Target, a DUF982 domain-containing protein from an unclassified Chelativorans (possibly a single domain of it): MSIGSWNSPVSVHAGRHGSTRCLVGDTMRAAEILTSHWPSHAFRGPKYTAACRACRDVLVGDAAPEIARQAFIEAAEEADILAR

Starting binder, an antibody Fv: VH: QVQLVQSGGEVKKPGASVKVSCKASGYTFTNRGISWVRQAPGQGLEWMGWINPYNGNTNYEQKFQGRVTMTTDTSTGTAYMELRSLTSDDTAVYYCARDLINPLFSSGPTPLAVWGQGTTVTVSS VL: DIQLTQSPDSLAVSLGERATINCKSSQSSLNNPSPNIYFAWYQQKPGQPPKLLIYWAHLPESGVPDRFSGSGSGTDFTLTISSLQAEDVAVYYCQQNTKGSSTFGGGTKVDIK

Structure prediction before any mutation:
């Protein structure tokens, strides 16, 4: 198990128009989704900000990977981009 | 209290070499990559290269390939940059700077979160 | 081999007014599908080393005032200072990391008009 890997991946609708289904299995990929592939019309509220900070905390070694996973799920729920 | 403290300024003649040190403290030295960045008087920032202290891997900017050597001493937590065959164009302030992210997540430089104070190298005849 | 083009080279802005700095990357989205994770802004005041302001294109580093924001994606990035203060007089640099290497923009000098 690599550092930053999640036990269970999270699926989201990502890309500029939200048309790409992405399977997110680690913190680095989550950071890429948050910063480069968050749909342009998807909400970026308090949970989005918390997810970005949680991802940084994991990648600098200050938090466990599951902290970022949970924060990412909450951001995706807030933005209504969670997928099945 | 992460700090990068660099060696003092140097005056060199053309053709000589310079070796600048960068003593790191306040974190586990092998957990972050180190970039070297220089700045000529009145000019912008120029990335020279990067070293991963964990495994010693380096990436050098093409312009410096063959003239630069970046090394570390993990027992003292110190990074070094040696630049050979100096010319007056190498007159600059040389900075060491530390990556934001652990190199296990990245195979190269990341945003540079912590900077040393800079070392002035003057190359004159 | 990546080029970052900053504009303008220099900028004079009245106190309290908005300052906008642009940075354009020559790197295509095909060669860098997640460009924002590799993009940063730095502030350098006279006689000081650079200071990280914005990482991952739009996230402020700790202690950076709210008036600083980063935006953009792909190849076009912007640093905005919403209400310029006297202590913001500095040179600002963009940086983009690539596979194994890094490049800085040429810098933008910001002064008070």
């Amino acid at each position: 198990m690599s550092i930053g890997s999640w036990n269970s991946p999270v699926s989201v609708h990502a890309g500029r128009h939200g048309s790409t289904r992405c399977l997110v299995g680690d913190t680095m990929r989550a950071a890429e989704i948050l910063t480069s592939h968050w749909p342009s019309h998807a909400f970026r509220g308090p949970k989005y900000t918390a997810a970005c900070r949680a991802c940084r905390d994991v990648l600098v070694g200050d938090a466990a990977p599951e902290i970022a996973r949970q924060a990412f799920i909450e951001a995706a729920e807030e933005a209504d981009i969670l997928a099945r | 209290q992460v700090q990068l403290v660099q060696s003092g300024g140097e005056v060199k003649k053309p053709g000589a070499s310079v070796k600048v040190s960068c003593k790191a403290s306040g974190y586990t030295f092998t957990n972050r990559g180190i970039s070297w960045v220089r700045q000529a008087p009145g000019q912008g920032l120029e990335w020279m290269g990067w070293i991963n202290p964990y495994n010693g891997n380096t990436n050098y900017e093409q312009k410096f390939q063959g003239r630069v050597t970046m090394t570390t001493d993990t027992s003292t937590g110190t990074a070094y940059m040696e630049l050979r065959s100096l010319t007056s164009d190498d007159t600059a302030v040389y900075y060491c700077a530390r990556d934001l992210i652990n190199p296990l997540f990245s195979s190269g430089p990341t945003p540079l979160a912590v900077w040393g104070q800079g070392t002035t190298v003057t190359v004159s005849s | 081999d990546i080029q970052l083009t900053q504009s303008p080279d220099s900028l004079a802005v009245s106190l309290g007014e908005r300052a906008t700095i642009n940075c354009k990357s020559s790197q295509s989205s095909l060669n860098n599908p997640s460009p924002n994770i590799y993009f940063a802004w730095y502030q350098q005041k006279p006689g000081q080393p650079p200071k990280l302001l914005i990482y991952w294109a739009h996230l402020p580093e700790s202690g950076v005032p709210d008036r600083f924001s980063g935006s953009g994606s792909g190849t076009d990035f912007t640093l905005t200072i919403s209400s310029l203060q006297a202590e913001d007089v500095a040179v600002y640099y963009c940086q983009q990391n690539t596979k194994g290497s890094s490049t800085f923009g040429g810098g933008t000098k910001v002064d008070i008009k």

The site is mostly helical. Target M28, A31, E32, T35, S36 and H37 face light-chain CDR-L1, while CDR-L2 reaches from target A31 and T35 across to Y48, C52, C55, R56 and L59. The heavy chain meets target L59 and V60, along with I3 and G4 in a loop.

Residues are numbered sequentially along each chain, not by an antibody scheme. Every structure and outcome here is a computed prediction, not a laboratory measurement. Each variant is built on and compared with the best design so far, called the parent.

## Variant 1

Q: Light-chain N32, in CDR-L1, has no stable contact with the target. Does N to G at position 32 gain or lose affinity?

A: It loses a great deal of predicted affinity, and the parent stays. No reliable bound arrangement emerges. Contacts do not explain this, but glycine's flexibility may unsettle a loop whose neighbouring residues touch the target.

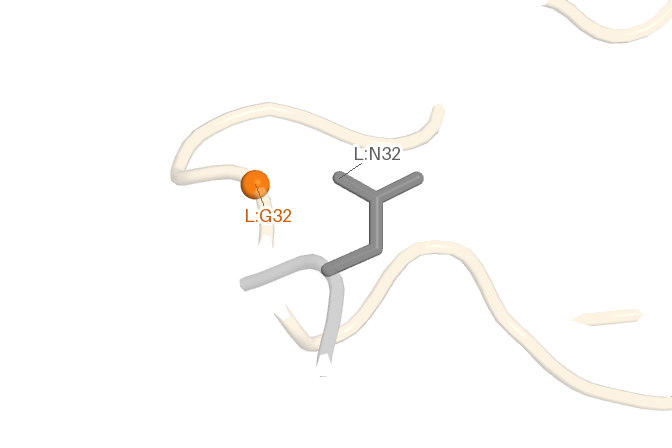
Light-chain N to G at position 32, with the old side chain gray and the new one orange; target residues, blue in close-ups, are too distant to appear here. Each close-up shows one of several predicted models, with close polar atoms joined by dashes; some don't hold up in repeat predictions, and the text doesn't count them.

## Variant 2

Q: Heavy-chain N102 grazes target L59. Light-chain N36 hydrogen-bonds to target T35 and S36, and light-chain I37 rests against target M28, A31 and E32. Does the binder attach better after heavy-chain N to W at position 102, with light-chain N to Q at position 36 and I to N at position 37?

A: No, it is predicted to attach far less well, and all three are dropped. The binder cannot be placed with confidence. A polar residue against target M28 and A31 may be costly, but no substitution can be singled out.

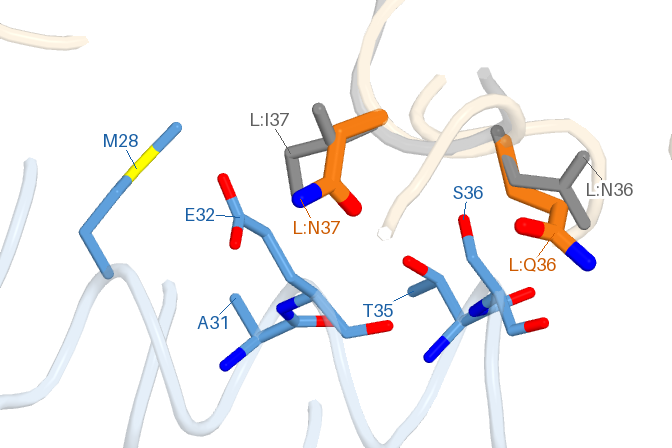
Light-chain N to Q at position 36 and I to N at position 37, overlaid on the parent's pose beside target M28, A31, E32, T35 and S36.

## Variant 3

Q: In the light chain, S34 touches target E32 and hydrogen-bonds to target H37, Y55 hydrogen-bonds to target R56, and L59 touches target C52. Do S to D at position 34, Y to W at position 55 and L to F at position 59 together raise affinity?

A: No, they reduce predicted affinity and are discarded. Light-chain W55 still touches target R56 without a hydrogen bond, and F59 adds contact with target T35. Light-chain D34 bonds to target S36 but lies near the like charge of target E32, and the bonds to target H37 vanish. Repulsion is one plausible contributor.

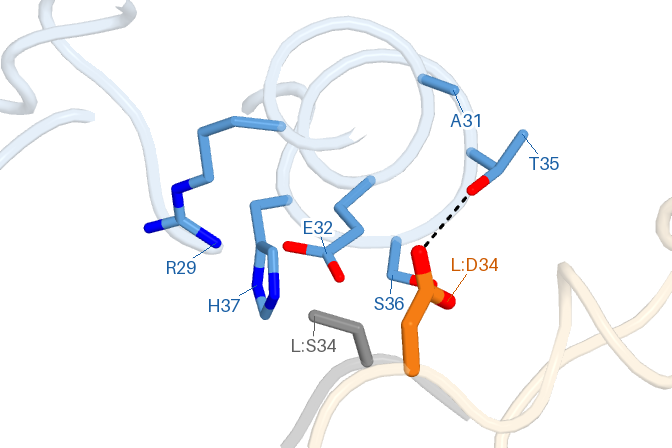
Light-chain S to D at position 34, near target E32, S36 and H37.

## Variant 4

Q: Light-chain L59 lies against target C52. How does L to V at position 59 affect the bound state?

A: The modelled bound state is destabilised, so leucine stays. Valine still touches target C52, and light-chain P60 gains a backbone hydrogen bond to target R53. However, light-chain Y55 loses its bond to target R56, and heavy-chain L100 leaves target V60. The shorter side chain may force the interface to shift.

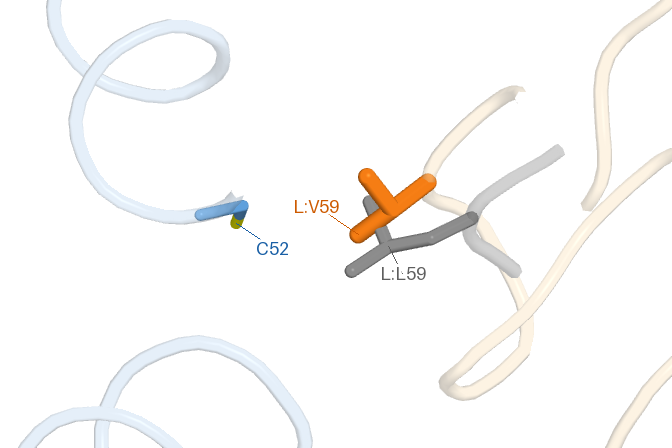
Light-chain L to V at position 59, beside target C52.

## Variant 5

Q: Light-chain S34 contacts target E32 and H37, light-chain Y38 brushes target E32, and light-chain Y55 holds target R56. Is binding better or worse with S to I at position 34, Y to I at position 38 and Y to G at position 55?

A: Much worse in the prediction, so the parent stands. No dependable complex results. Isoleucine cannot make serine's hydrogen bond and glycine offers target R56 no side chain, though the share of each substitution is unknown.

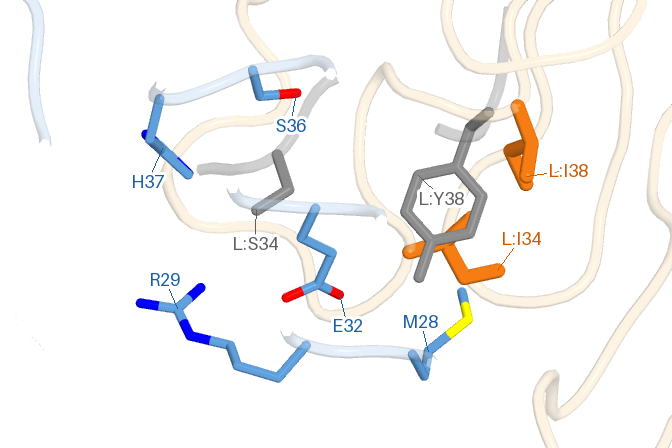
Light-chain S to I at position 34 and Y to I at position 38, overlaid on the parent's pose near target M28, E32 and H37.

## Variant 6

Q: Light-chain H58, in CDR-L2, touches target T35 and hydrogen-bonds to target Y48. Does H to I at position 58 gain or lose affinity?

A: It gains predicted affinity and becomes the parent. Isoleucine keeps the contact with target T35 but gives up the hydrogen bond, and other contacts lapse, including the bond from light-chain Y55 to target R56. The contacts alone do not explain the gain. Perhaps a nonpolar side chain suits threonine's methyl group and is easier to bury than histidine.

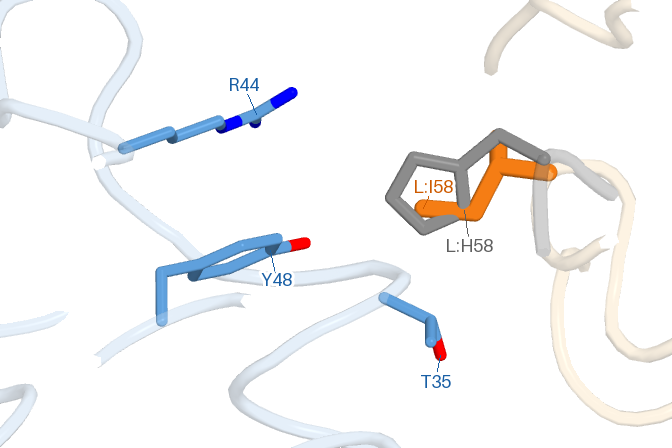
Light-chain H to I at position 58, with target T35, R44 and Y48.

## Variant 7

Q: Light-chain I37 now sits against target M28 and A31. Does the binder attach better after I to L at position 37?

A: No, it is expected to attach less well, and isoleucine remains. Leucine keeps target A31 but trades M28 for E32 and T35. These isomers differ only in branching, so isoleucine's shape probably fits the nonpolar patch better.

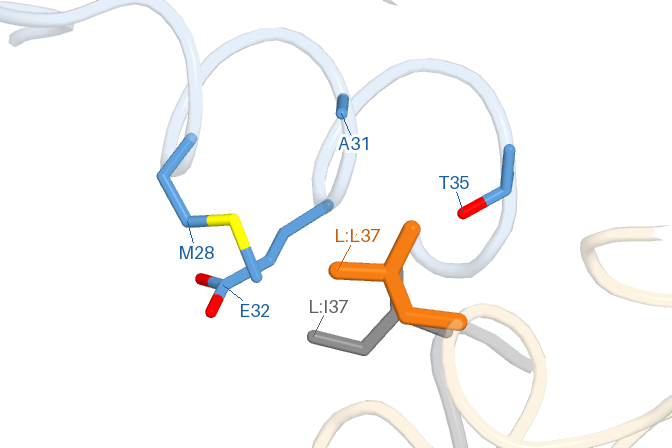
Light-chain I to L at position 37, with target M28, A31, E32 and T35.

## Variant 8

Q: Light-chain L59 still touches target C52, now with light-chain I58 as its neighbour. Is L to V at position 59 a gain-of-affinity substitution here?

A: No, it again reduces predicted affinity and is dropped. Valine retains target C52, and light-chain W56 regains target C55, so no lost contact accounts for the result. A decline in both parents suggests that leucine's longer reach matters.

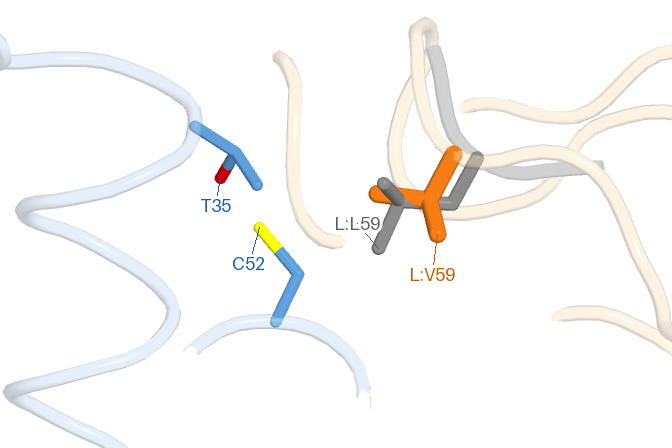
Light-chain L to V at position 59, with target T35 and C52.

## Variant 9

Q: Light-chain N36 rests on target T35 and hydrogen-bonds to that residue's backbone, while its own backbone bonds to target S36. What does N to D at position 36 do to the bound state?

A: The computed bound state is greatly destabilised, so asparagine stays. Aspartate touches target T35 but loses both bonds, and light-chain I58 moves from target T35 to Y48. The likely cause is that aspartate cannot donate a hydrogen bond to a backbone carbonyl, and its charge is costly to bury.

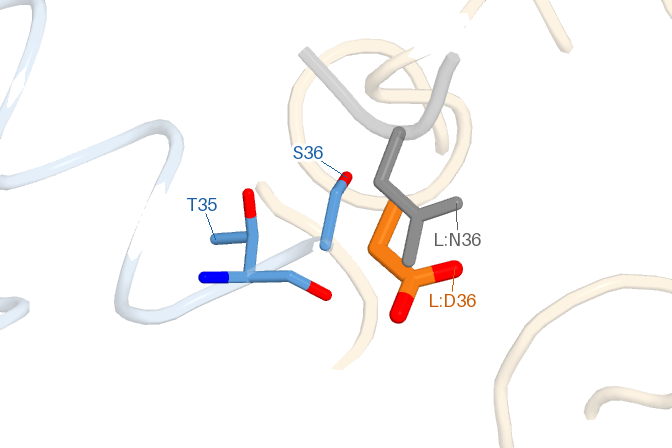
Light-chain N to D at position 36, beside target T35 and S36.

## Variant 10

Q: Heavy-chain F105, in CDR-H3, lies against target I3, G4 and L59. Does F to S at position 105 leave binding better or worse?

A: Worse, as modelled, and the parent is kept. Serine only skims target I3, M28 and L59. Heavy-chain L100 regains target V60, but this apparently cannot replace the ring's broad nonpolar surface.

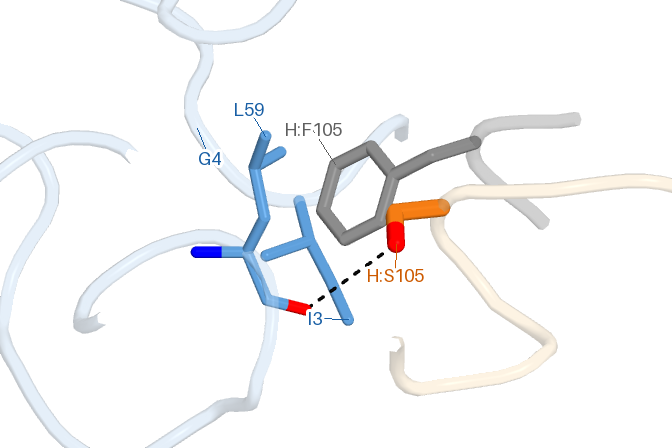
Heavy-chain F to S at position 105, with target I3, G4 and L59.

## Variant 11

Q: With heavy-chain F105 still against target I3, G4 and L59, does F to R at position 105 gain or lose affinity?

A: It loses predicted affinity and is set aside. Arginine touches target I3 and hydrogen-bonds to its backbone and to target S2, but leaves target L59. New polar bonds seem a poor exchange for that hydrophobic contact.

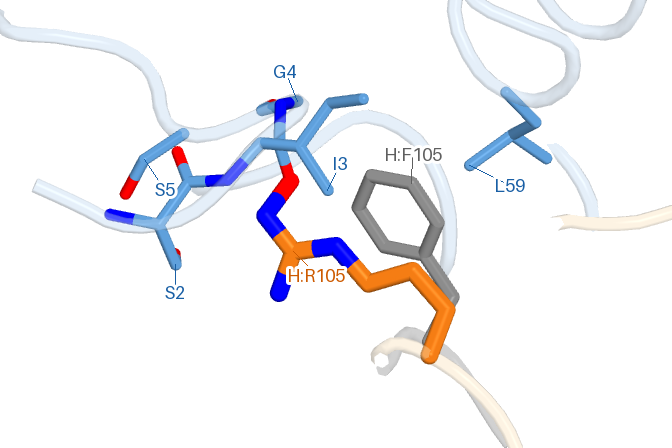
Heavy-chain F to R at position 105, near target S2, I3, G4 and L59.

## Variant 12

Q: Light-chain W56, in CDR-L2, spans target A31, T35, R56 and L59. Does the binder attach better after W to Q at position 56?

A: No, predicted attachment is far weaker, and tryptophan stays. The variant finds no convincing position on the target. The large ring probably anchors the middle of the site, which smaller, polar glutamine cannot fill.

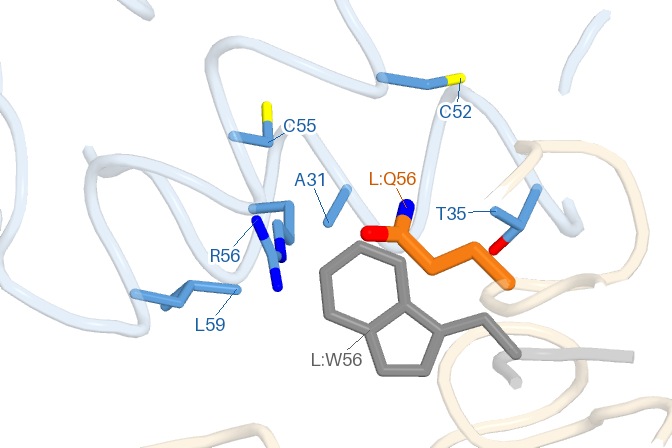
Light-chain W to Q at position 56, among target A31, T35, C52, C55, R56 and L59.

## Variant 13

Q: Light-chain S34 touches target E32 and hydrogen-bonds to target H37. Is S to D at position 34, on its own, a gain-of-affinity substitution?

A: No, it lowers computed affinity and is not kept. Aspartate sits against target E32 with no bond to target H37, and light-chain N36 loses its backbone bond to target S36. This supports the charge repulsion suspected in variant 3.

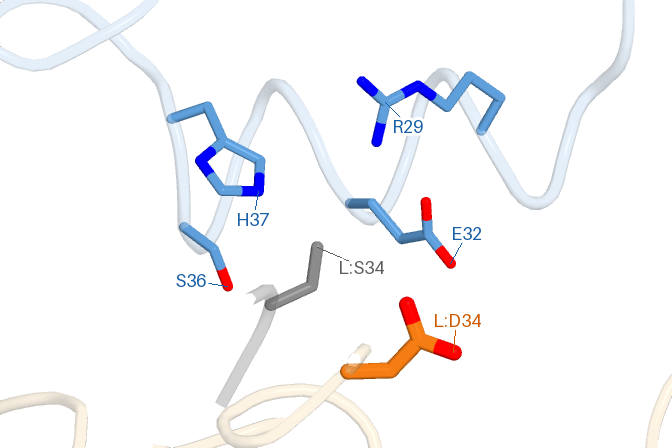
Light-chain S to D at position 34, with target R29, E32, S36 and H37.

## Variant 14

Q: Light-chain N36 is hydrogen-bonded to target T35 and S36. How does N to Y at position 36 affect the bound state?

A: The predicted bound state is destabilised, and the parent stands. Tyrosine makes no lasting target contact, probably because it is too bulky for asparagine's place. The penalty is smaller than with aspartate, perhaps because no charge is added.

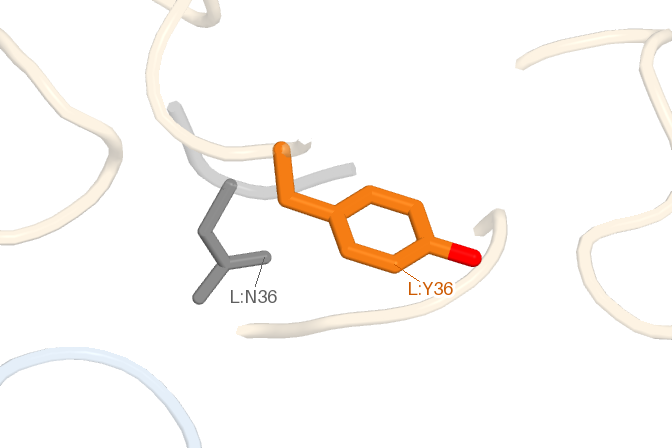
Light-chain N to Y at position 36, with the parent overlaid on the new pose and no target residue near enough to draw.

## Variant 15

Q: Light-chain Y38, in CDR-L1, has no persistent target contact in this parent. Does Y to S at position 38 leave binding better or worse?

A: Better, by prediction, and this becomes the parent. Serine has no persistent contact either, but heavy-chain L100 regains target V60 and light-chain W56 regains target C55. The effect looks indirect: removing a bulky ring may let nearby loops settle against the target.

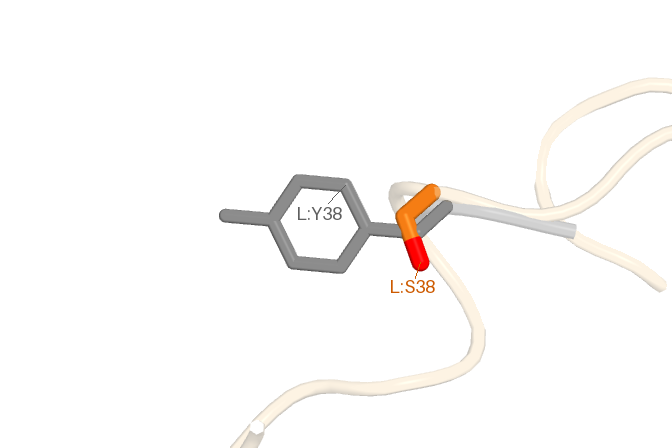
Light-chain Y to S at position 38, with no target residue close enough to show.

## Variant 16

Q: Heavy-chain R32, in CDR-H1, touches target V60 and hydrogen-bonds to its backbone. Heavy-chain P53 in CDR-H2 and P103 in CDR-H3 lack stable target contacts. Do R to F at position 32, P to A at position 53 and P to V at position 103 together gain or lose affinity?

A: They gain predicted affinity, and all three pass into the parent. Heavy-chain F32 lies against target V60 without the hydrogen bond, while the other two positions still make no stable contact. Heavy-chain L100 shifts from target V60 to R56. Phenylalanine may suit the nonpolar valine, or losing the prolines may relax the loops; these effects cannot be separated.

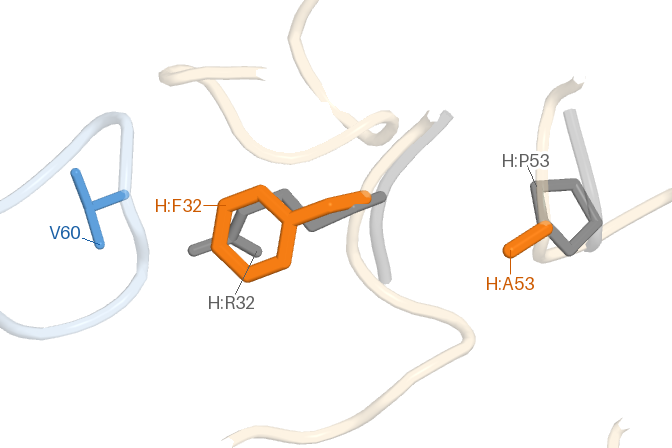
Heavy-chain R to F at position 32 and P to A at position 53, with target V60.

## Variant 17

Q: Heavy-chain F105 now rests only on target L59. Does the binder attach better after F to Y at position 105?

A: No, it is predicted to attach about as before, so phenylalanine remains. Tyrosine keeps target L59 and adds G4. Taken with serine and arginine, this suggests that the ring does the work and the hydroxyl is merely tolerated.

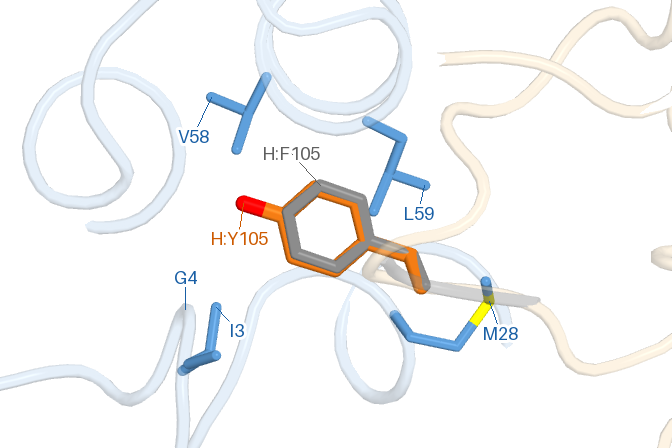
Heavy-chain F to Y at position 105, near target I3, G4 and L59.

## Variant 18

Q: Light-chain S34 contacts target E32 and H37, light-chain N36 bonds to target T35 and S36, and light-chain E61 forms a salt bridge with target R56. Do S to W at position 34, N to K at position 36 and E to D at position 61 raise affinity?

A: No, they sharply reduce predicted affinity and are discarded. Lysine and aspartate preserve their predecessors' contacts, but tryptophan has no steady hold on the target. Light-chain P33 loses its backbone bond to target H37, and light-chain I37 leaves target A31. The bulky ring may displace CDR-L1, although it is not tested alone.

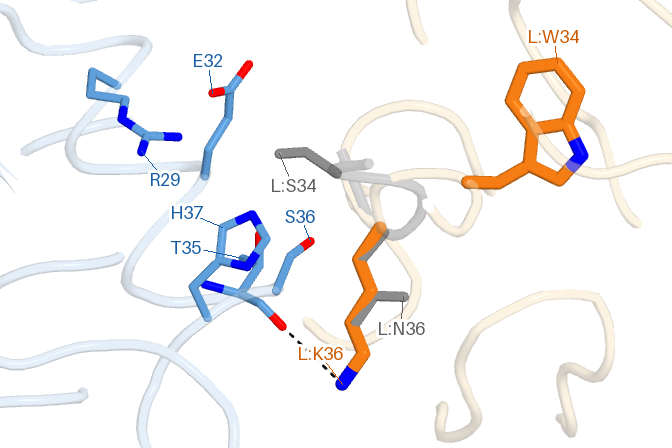
Light-chain S to W at position 34 and N to K at position 36, near target E32, T35, S36 and H37.

## What this target wants

The best design is variant 16, which is predicted to bind far better than the start. It carries light-chain I58 and S38 with heavy-chain F32, A53 and V103.

Final sequence: VH: QVQLVQSGGEVKKPGASVKVSCKASGYTFTNFGISWVRQAPGQGLEWMGWINAYNGNTNYEQKFQGRVTMTTDTSTGTAYMELRSLTSDDTAVYYCARDLINVLFSSGPTPLAVWGQGTTVTVSS VL: DIQLTQSPDSLAVSLGERATINCKSSQSSLNNPSPNISFAWYQQKPGQPPKLLIYWAILPESGVPDRFSGSGSGTDFTLTISSLQAEDVAVYYCQQNTKGSSTFGGGTKVDIK

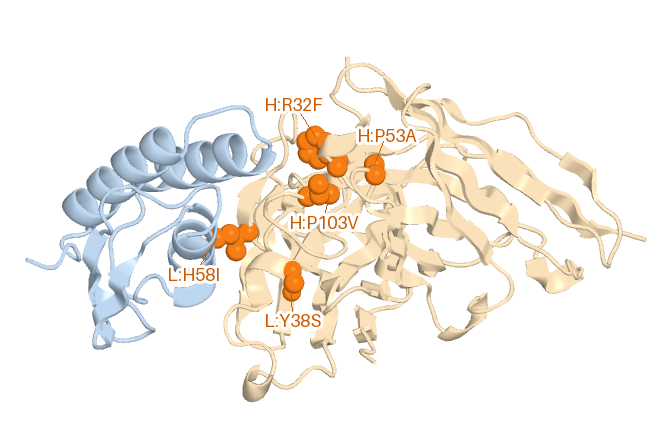
The whole final complex, with the target pale blue, the binder pale orange and side chains that differ from the start as orange spheres.

The predictions favour a hydrophobic centre built from the light chain. Its large aromatic W56 covers target A31, T35, C55, R56 and L59. Around it, light-chain I37 meets target M28 and A31, light-chain I58 meets target T35, and light-chain L59 meets target C52. Shape appears to matter, since even leucine at position 37 or valine at position 59 fares worse.

Beside that centre, they favour small, neutral hydrogen-bonding residues: light-chain S34 for target H37, and light-chain N36 for target T35 and S36. Serine is preferred to tyrosine at light-chain position 38, apparently indirectly. Light-chain Y55 and E61 give target R56 a ring and an opposite charge, though neither is varied alone.

In the heavy chain, they favour phenylalanine or tyrosine at position 105 against target L59. Heavy-chain F32 against target V60 is supported only together with the two proline replacements.

The predictions argue against acidic residues at light-chain positions 34 and 36, tyrosine at light-chain position 36, glycine at light-chain position 32, and nonaromatic polar replacements for light-chain W56 or heavy-chain F105.